Designing a nanobody against 7,8-dihydroneopterin aldolase

How can a nanobody grip a largely helical surface where greasy side chains lie among polar and charged ones? Burying hydrocarbon is favorable, but polar groups stripped of water need new partners. The target here is 7,8-dihydroneopterin aldolase from a Chitinophagales bacterium. All structures and outcomes below are computed, and real binding may differ.

Target: MIIALEGMIFHARIGYYDEEQLLRNKIEVSVEVTIDSNVKEPMDDIDTTINYENVYELIKNIVSEPSKLIESLVKKIILQIASGYPSAKSIKVRVAKINPPLSGQVERVWVKEEWVQGV

Starting nanobody: QVQLQESGGGLVQAGGSLRLSCAASGSSLDILRMGWYRQAPGKQRELVAAILVGVFERYANSVKGRFTISRDNAANTVYLQMNSLKPEDTAVYYCNVTAQVGGLQIDTYWGQGTQVTVSS

Predicted structure:
């Protein structure tokens, strides 16, 4: 089973330069969590069920802290989901910075990472 | 490596309270999650409560409103305040810690367990 939160929009203090951190930047976060669908027994729902509202709040809390690199956000999101949901087989995270402050016009810059349990 | 020191278990009358603690030690601790599991005789180990560091707390339905998990960030110590204890809460309680051990690598560590016995 795949559970996804796509296109989450935040205004975060993210950027390599101090001036960027003073301005909140628009970012888009997308997450995909793959769960083993062969779990058939009644289990404590705290470890075996993914709650997309809790995943959203987890991401919101991570993004609320200043960061220099979007790569750092991607890794933090992966680690927190992996630690919070042991039933997750894989996690894909993409973080995009919208209209980044580059010398030319670029609509977005993004980093994507995949985590696989046991690899 | 992470080492866990549990304390606070014991015998208590129904309706009473206990506070469990678990101190995590080791070099360069990047703790992501701390929690408590319990195992009663003849039953599977079940999650009681967990705290995702910097995020939120989770509880098993059977303990909501009675148990409170908390953490001392500076001491890397997790606590379980157990109020309104019932005989059904009798179990060995295990501390569980998940830590980042490298880039995207995580490891899970278990305490030795502490007995909690609730008499009627």

Numbering is sequential along each chain, without an antibody scheme. Substitutions are always in the binder, and each candidate is built from and compared with the incumbent, the best design so far.

1. Q: In the binder's CDR1, R33 forms a salt bridge with target D47 and rests on target S83. In CDR2, V55 grazes target N61 and E57 has no steady partner. Is R33N+V55T+E57K predicted to bind better or worse? A: About the same, so the incumbent stays. The salt bridge and framework contacts with target I46 and D47 disappear, while N33 hydrogen-bonds to the target S83 backbone, perhaps compensating.

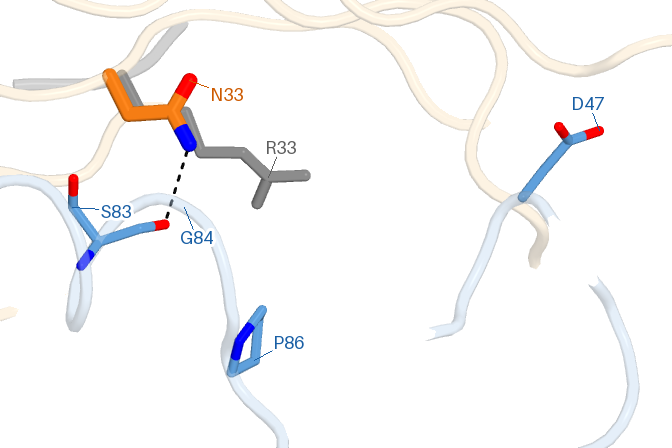
R33N near target D47, S83, G84 and P86, with the old side chain gray, the new orange and the target blue. Throughout, dashed lines are the polar contacts of just the one model drawn; the description keeps to bonds found in a majority of the models.

2. Q: L32 lies against target L79 and S83, G54 skims target N61, and CDR3's I106 covers target A82. Is L32Y+G54S+I106T predicted to bind worse? A: Yes, far worse, with no reliable placement. Tyrosine may crowd the helix, or threonine may cover less of it; the changes cannot be separated.

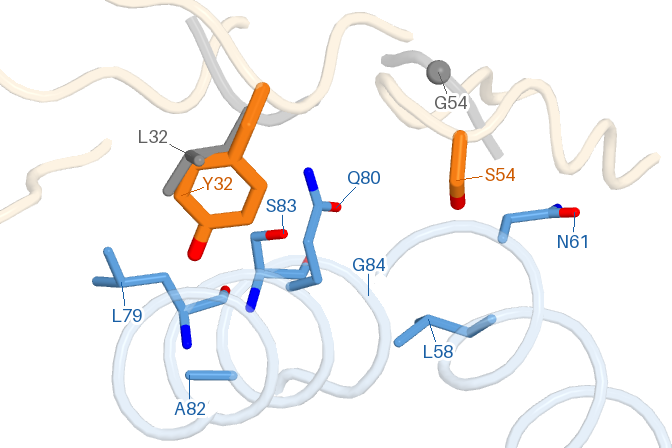
L32Y+G54S on the earlier pose, near target N61, L79 and S83.

3. Q: L32 and I106 hold those same contacts, and CDR2's V53 brushes target Q80. Which way does predicted binding move with L32W+V53I+I106Q? A: Sharply downward, and no convincing complex emerges. Again a large ring at 32 accompanies a polar residue at 106, and either could be responsible, as could V53I.

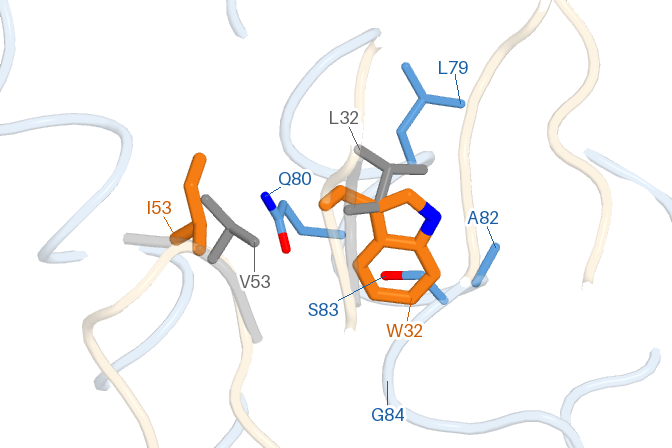
L32W+V53I on the earlier pose, near target L79, Q80 and S83.

4. Q: CDR3's L104 nestles among target K75, I78, L79 and E113, and its backbone hydrogen-bonds to target W115. Would L104A be expected to raise or lower binding? A: Lower it greatly. The binder no longer docks convincingly, probably because a methyl group cannot fill the space between helix and strand.

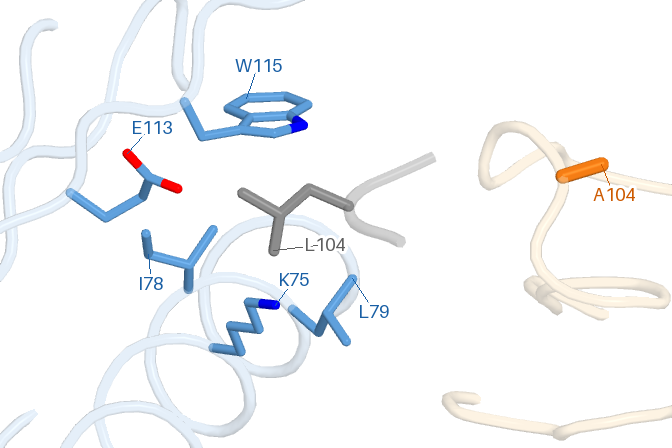
L104A on the earlier pose, among target K75, I78, L79, E113 and W115.

5. Q: V53 only brushes target Q80. Should V53A bind better or worse in the model? A: Better, and it becomes the incumbent. The A53 backbone hydrogen-bonds to target Q80, and binder F56 moves from target N54 to N61. A smaller side chain plausibly lets the loop approach more closely.

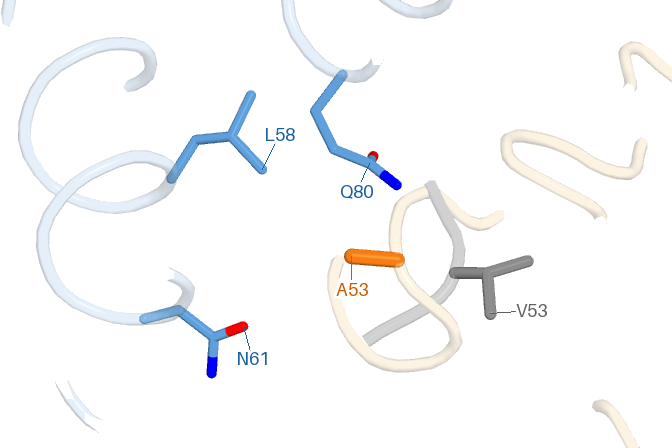
V53A near target L58, N61 and Q80.

6. Q: CDR3's Q105 has no lasting target contact. Is Q105K expected to bind worse? A: No, they are comparable, and the incumbent stays. Lysine also finds no partner, although the bond from A53 to target Q80 drops out.

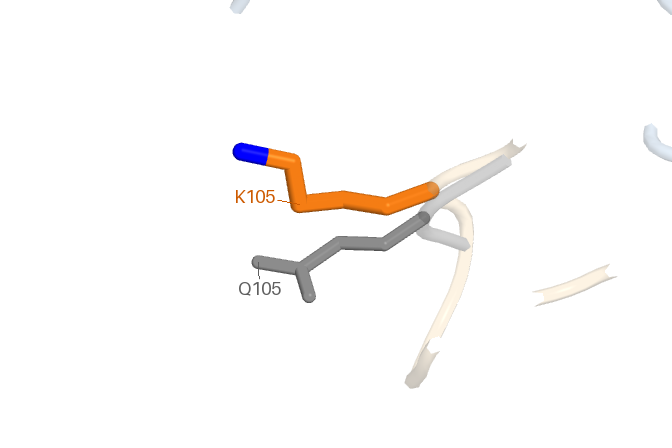
Q105K, with no target residue close enough to draw.

7. Q: L32 sits on target L79 and S83, CDR2's F56 lies across target E57, L58 and N61, and CDR3's G103 grazes target L79. Where does predicted binding go with L32V+F56I+G103N? A: Steeply downward. Yet I56 keeps the same partners, the V32 backbone hydrogen-bonds to target Q80, and N103 to target K75. Lost packing at 32 and a smaller surface at 56 may outweigh these bonds.

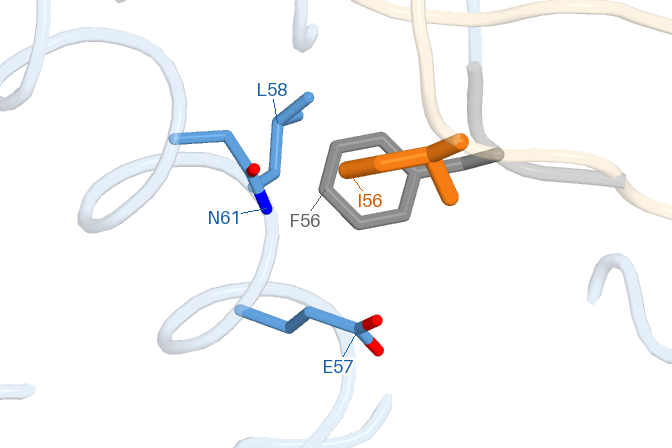
F56I against target E57, L58 and N61.

8. Q: The A53 backbone hydrogen-bonds to target Q80, CDR2's R58 to the target G84 backbone, and L104 sits between target L79 and E113. Would A53Q+R58Y+L104N be predicted to raise or lower binding? A: Lower it greatly, leaving no dependable pose. Given L104A, losing leucine could be enough, though the other substitutions may contribute.

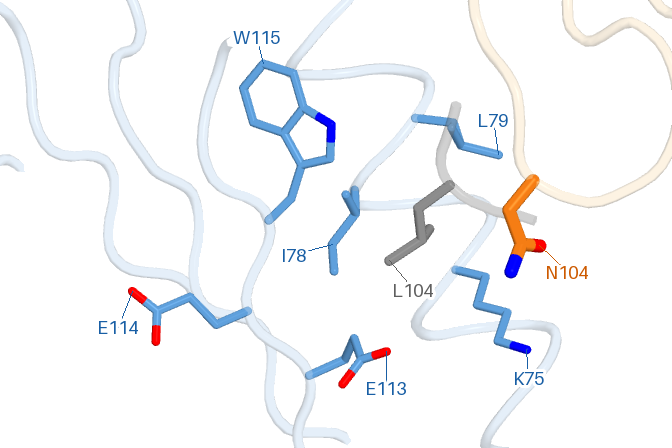
L104N on the earlier pose, among target K75, L79, E113 and W115.

9. Q: In this incumbent, R33 rests on target S83 without its salt bridge. Is R33S predicted to bind better or worse? A: Worse. Serine scarcely reaches target S83, and new contacts from L32 and A53 to target Q80 do not rescue it. Length may matter more than charge, since the candidate carrying asparagine held level.

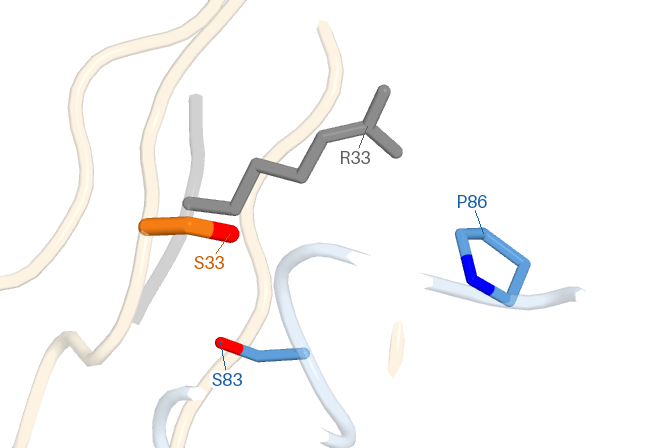
R33S near target S83 and P86.

10. Q: L104 is surrounded by target K75, I78, L79 and E113. Is L104D modelled as a worse binder? A: Yes, much worse, with no credible docking. Aspartate might pair with target K75, but it probably sacrifices hydrophobic packing and puts negative charge beside target E113.

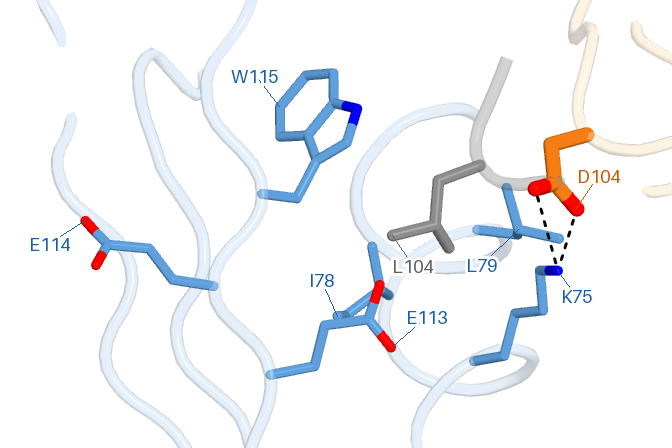
L104D among target K75, I78, L79 and E113.

11. Q: L32 and L104 both touch target L79, while R58 bonds to the target G84 backbone. Which direction does computed binding take with L32H+R58Y+L104I? A: Far downward, without a settled pose. Isoleucine preserves greasiness while changing shape, but the accompanying substitutions prevent a verdict on it.

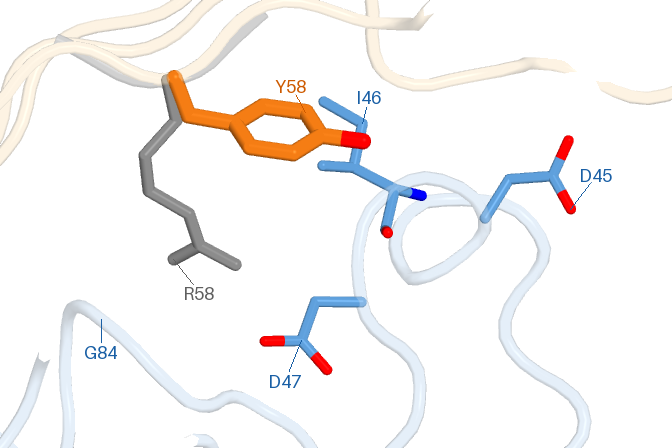
R58Y on the earlier pose, near target D45, I46, D47 and G84.

12. Q: R33 and CDR3's T98 both rest on target S83, and R58 bonds to the target G84 backbone. Would R33K+R58M+T98V be expected to raise or lower binding? A: Raise it, giving a new incumbent. K33 and V98 keep the packing, K33 hydrogen-bonds to the target S83 backbone, and M58 merely skims target Y85. L32 and A53 gain contact with target Q80. A closer fit on this helix may explain the gain, but no substitution is isolated.

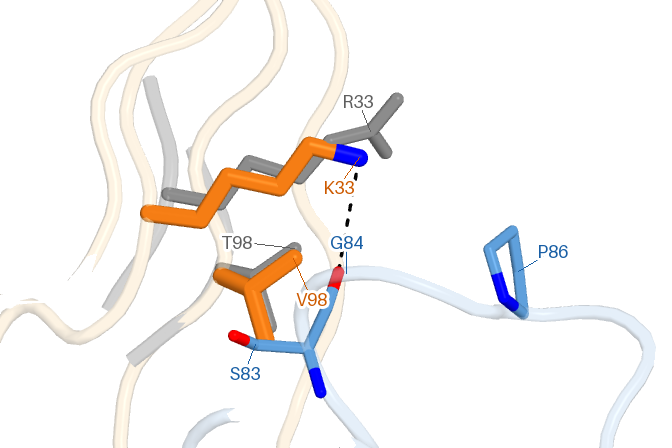
R33K+T98V near target S83, G84 and P86.

13. Q: Binder E57 has no steady partner. Should E57K bind better or worse in the model? A: Neither, so the incumbent remains. Lysine makes no lasting contact either, suggesting that charge matters little here.

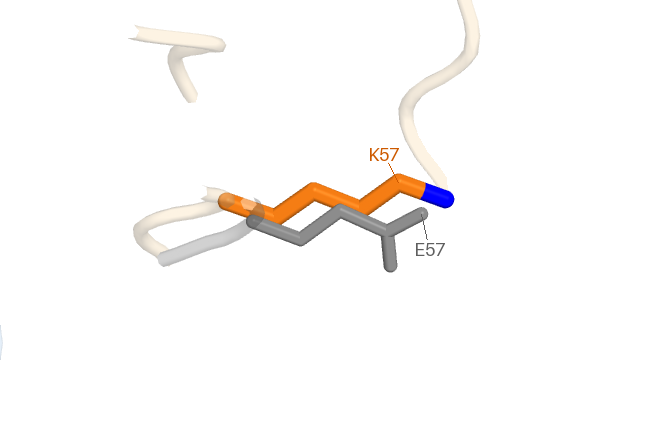
E57K, with no target residue close enough to draw.

14. Q: In CDR3, A99 has no stable contact, Q100 leans on target L79, and Q105 grazes target V119. Is A99K+Q100E+Q105K predicted to bind worse? A: No, about equally, and it is not kept. K99 finds no partner and K105 only brushes target L79 and V119. E100 still leans on target L79, probably through the carbon stem it shares with glutamine.

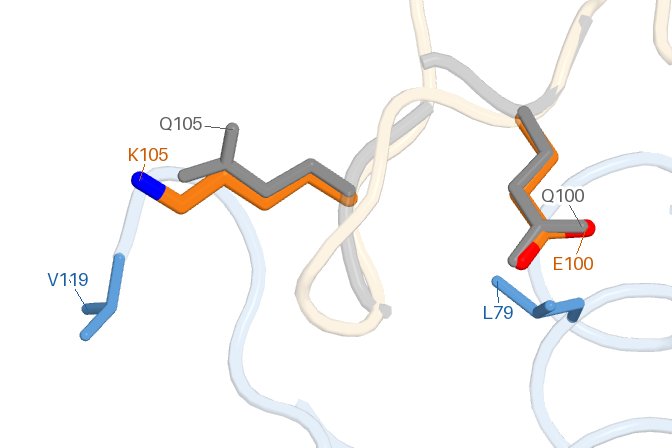
Q100E+Q105K near target L79 and V119.

15. Q: L104 still contacts target K75, I78, L79 and E113. How does predicted binding move with L104S? A: Sharply downward, with no trustworthy placement. Small, polar serine likely leaves the space unfilled, as alanine would.

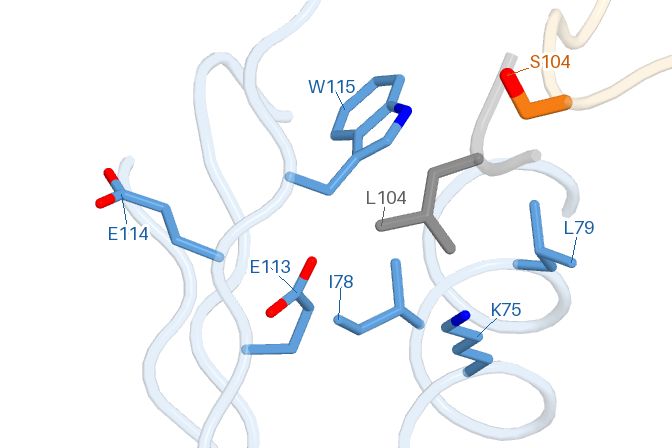
L104S on the earlier pose, among target K75, I78, L79 and E113.

16. Q: K33 packs against and hydrogen-bonds to target S83, while M58 and Q105 skim target Y85 and V119, respectively. Is K33N+M58I+Q105K expected to raise or lower binding? A: Lower it greatly, and no clear pose forms. N33 and K105 were tolerated earlier, which casts suspicion on M58I or the combination, but the contacts offer no explanation.

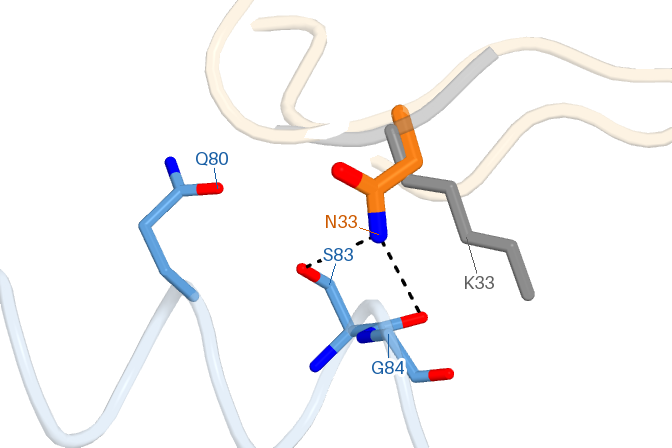
K33N near target Q80, S83 and G84.

17. Q: CDR1's D30 and CDR2's G54 and V55 all lack steady target contacts. Is D30N+G54K+V55T predicted to bind better or worse? A: Better, and it takes over as incumbent. T55 hydrogen-bonds to target N61, which F56 also meets again; N30 and K54 remain unpartnered. The hydroxyl may help, or added positive charge may suit this acidic target. V55T made no such bond in candidate 1, so credit is uncertain.

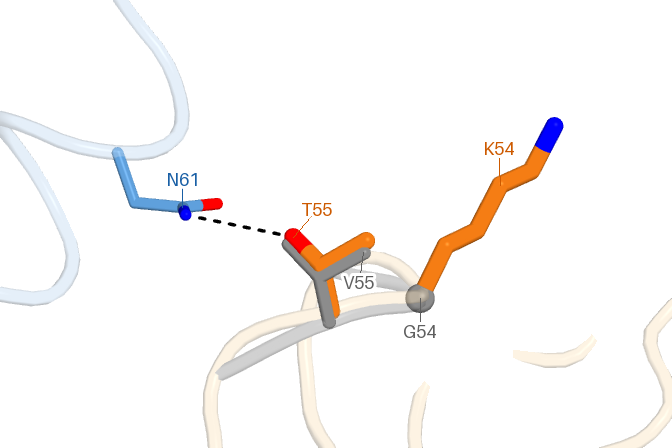
V55T+G54K near target N61.

18. Q: K33 rests on target S83, binder E57 is unpartnered, and Q105 grazes target V119. Is K33S+E57K+Q105K expected to bind worse? A: Yes, worse. The pose shifts, S33 only brushes target Q80, and hydrogen bonds from L32 to target Q80 and T55 to target N61 vanish. Serine is the likely cause, since it hurt alone earlier and the other substitutions were individually neutral.

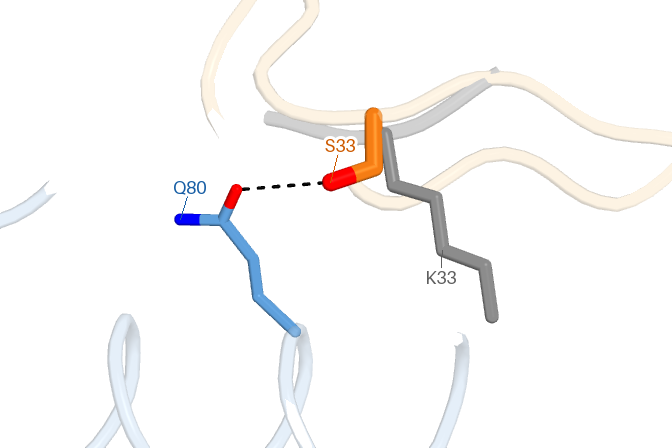
K33S near target Q80, with the old binder laid onto the new pose.

19. Q: L32 lies against target L79, Q80 and S83, and its backbone hydrogen-bonds to target Q80. Which way does predicted binding go with L32I? A: Downward. I32 keeps the bond but loses packing against target Q80, even as K33 regains its bond to target S83. Branching nearer the backbone probably fits this helix less well.

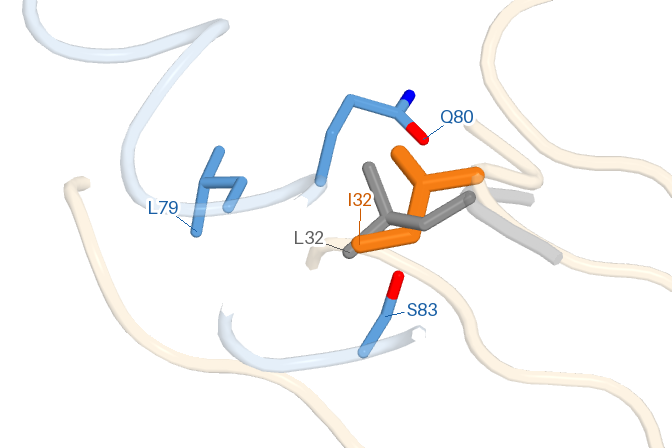
L32I against target L79, Q80 and S83.

The best design is candidate 17, carrying D30N+R33K+V53A+G54K+V55T+R58M+T98V. It is predicted to bind far better than the start, with moderate confidence in its interface.

Final nanobody: QVQLQESGGGLVQAGGSLRLSCAASGSSLNILKMGWYRQAPGKQRELVAAILAKTFEMYANSVKGRFTISRDNAANTVYLQMNSLKPEDTAVYYCNVVAQVGGLQIDTYWGQGTQVTVSS

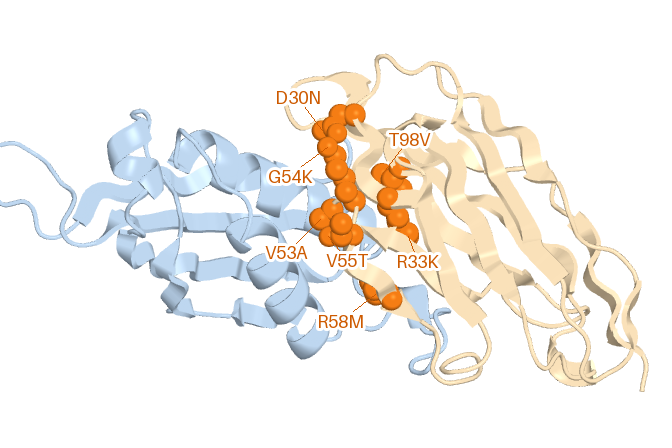
The final complex, with the target pale blue, the binder pale orange and side chains that differ from the start as orange spheres.

The predictions favor close packing on the target helix spanning K75 to G84. They keep leucine at binder position 104, between target L79 and E113 with its backbone bonded to target W115, and leucine at 32, against target L79, Q80 and S83. They prefer small alanine at 53 beside target Q80 and a long side chain, such as lysine, at 33 over target S83. Binder V98, Q100 and I106 complete that face, while L52, T55 and F56 meet the target helix bearing L58 and N61, though their individual contributions are unresolved.

The predictions argue against small or polar residues at binder position 104, serine at 33 and even isoleucine at 32. Rings at 32 appear only in combinations that fare badly. Charge changes at binder positions 57 and 105 offer little, and extra hydrogen bonds do not reliably make up for lost packing.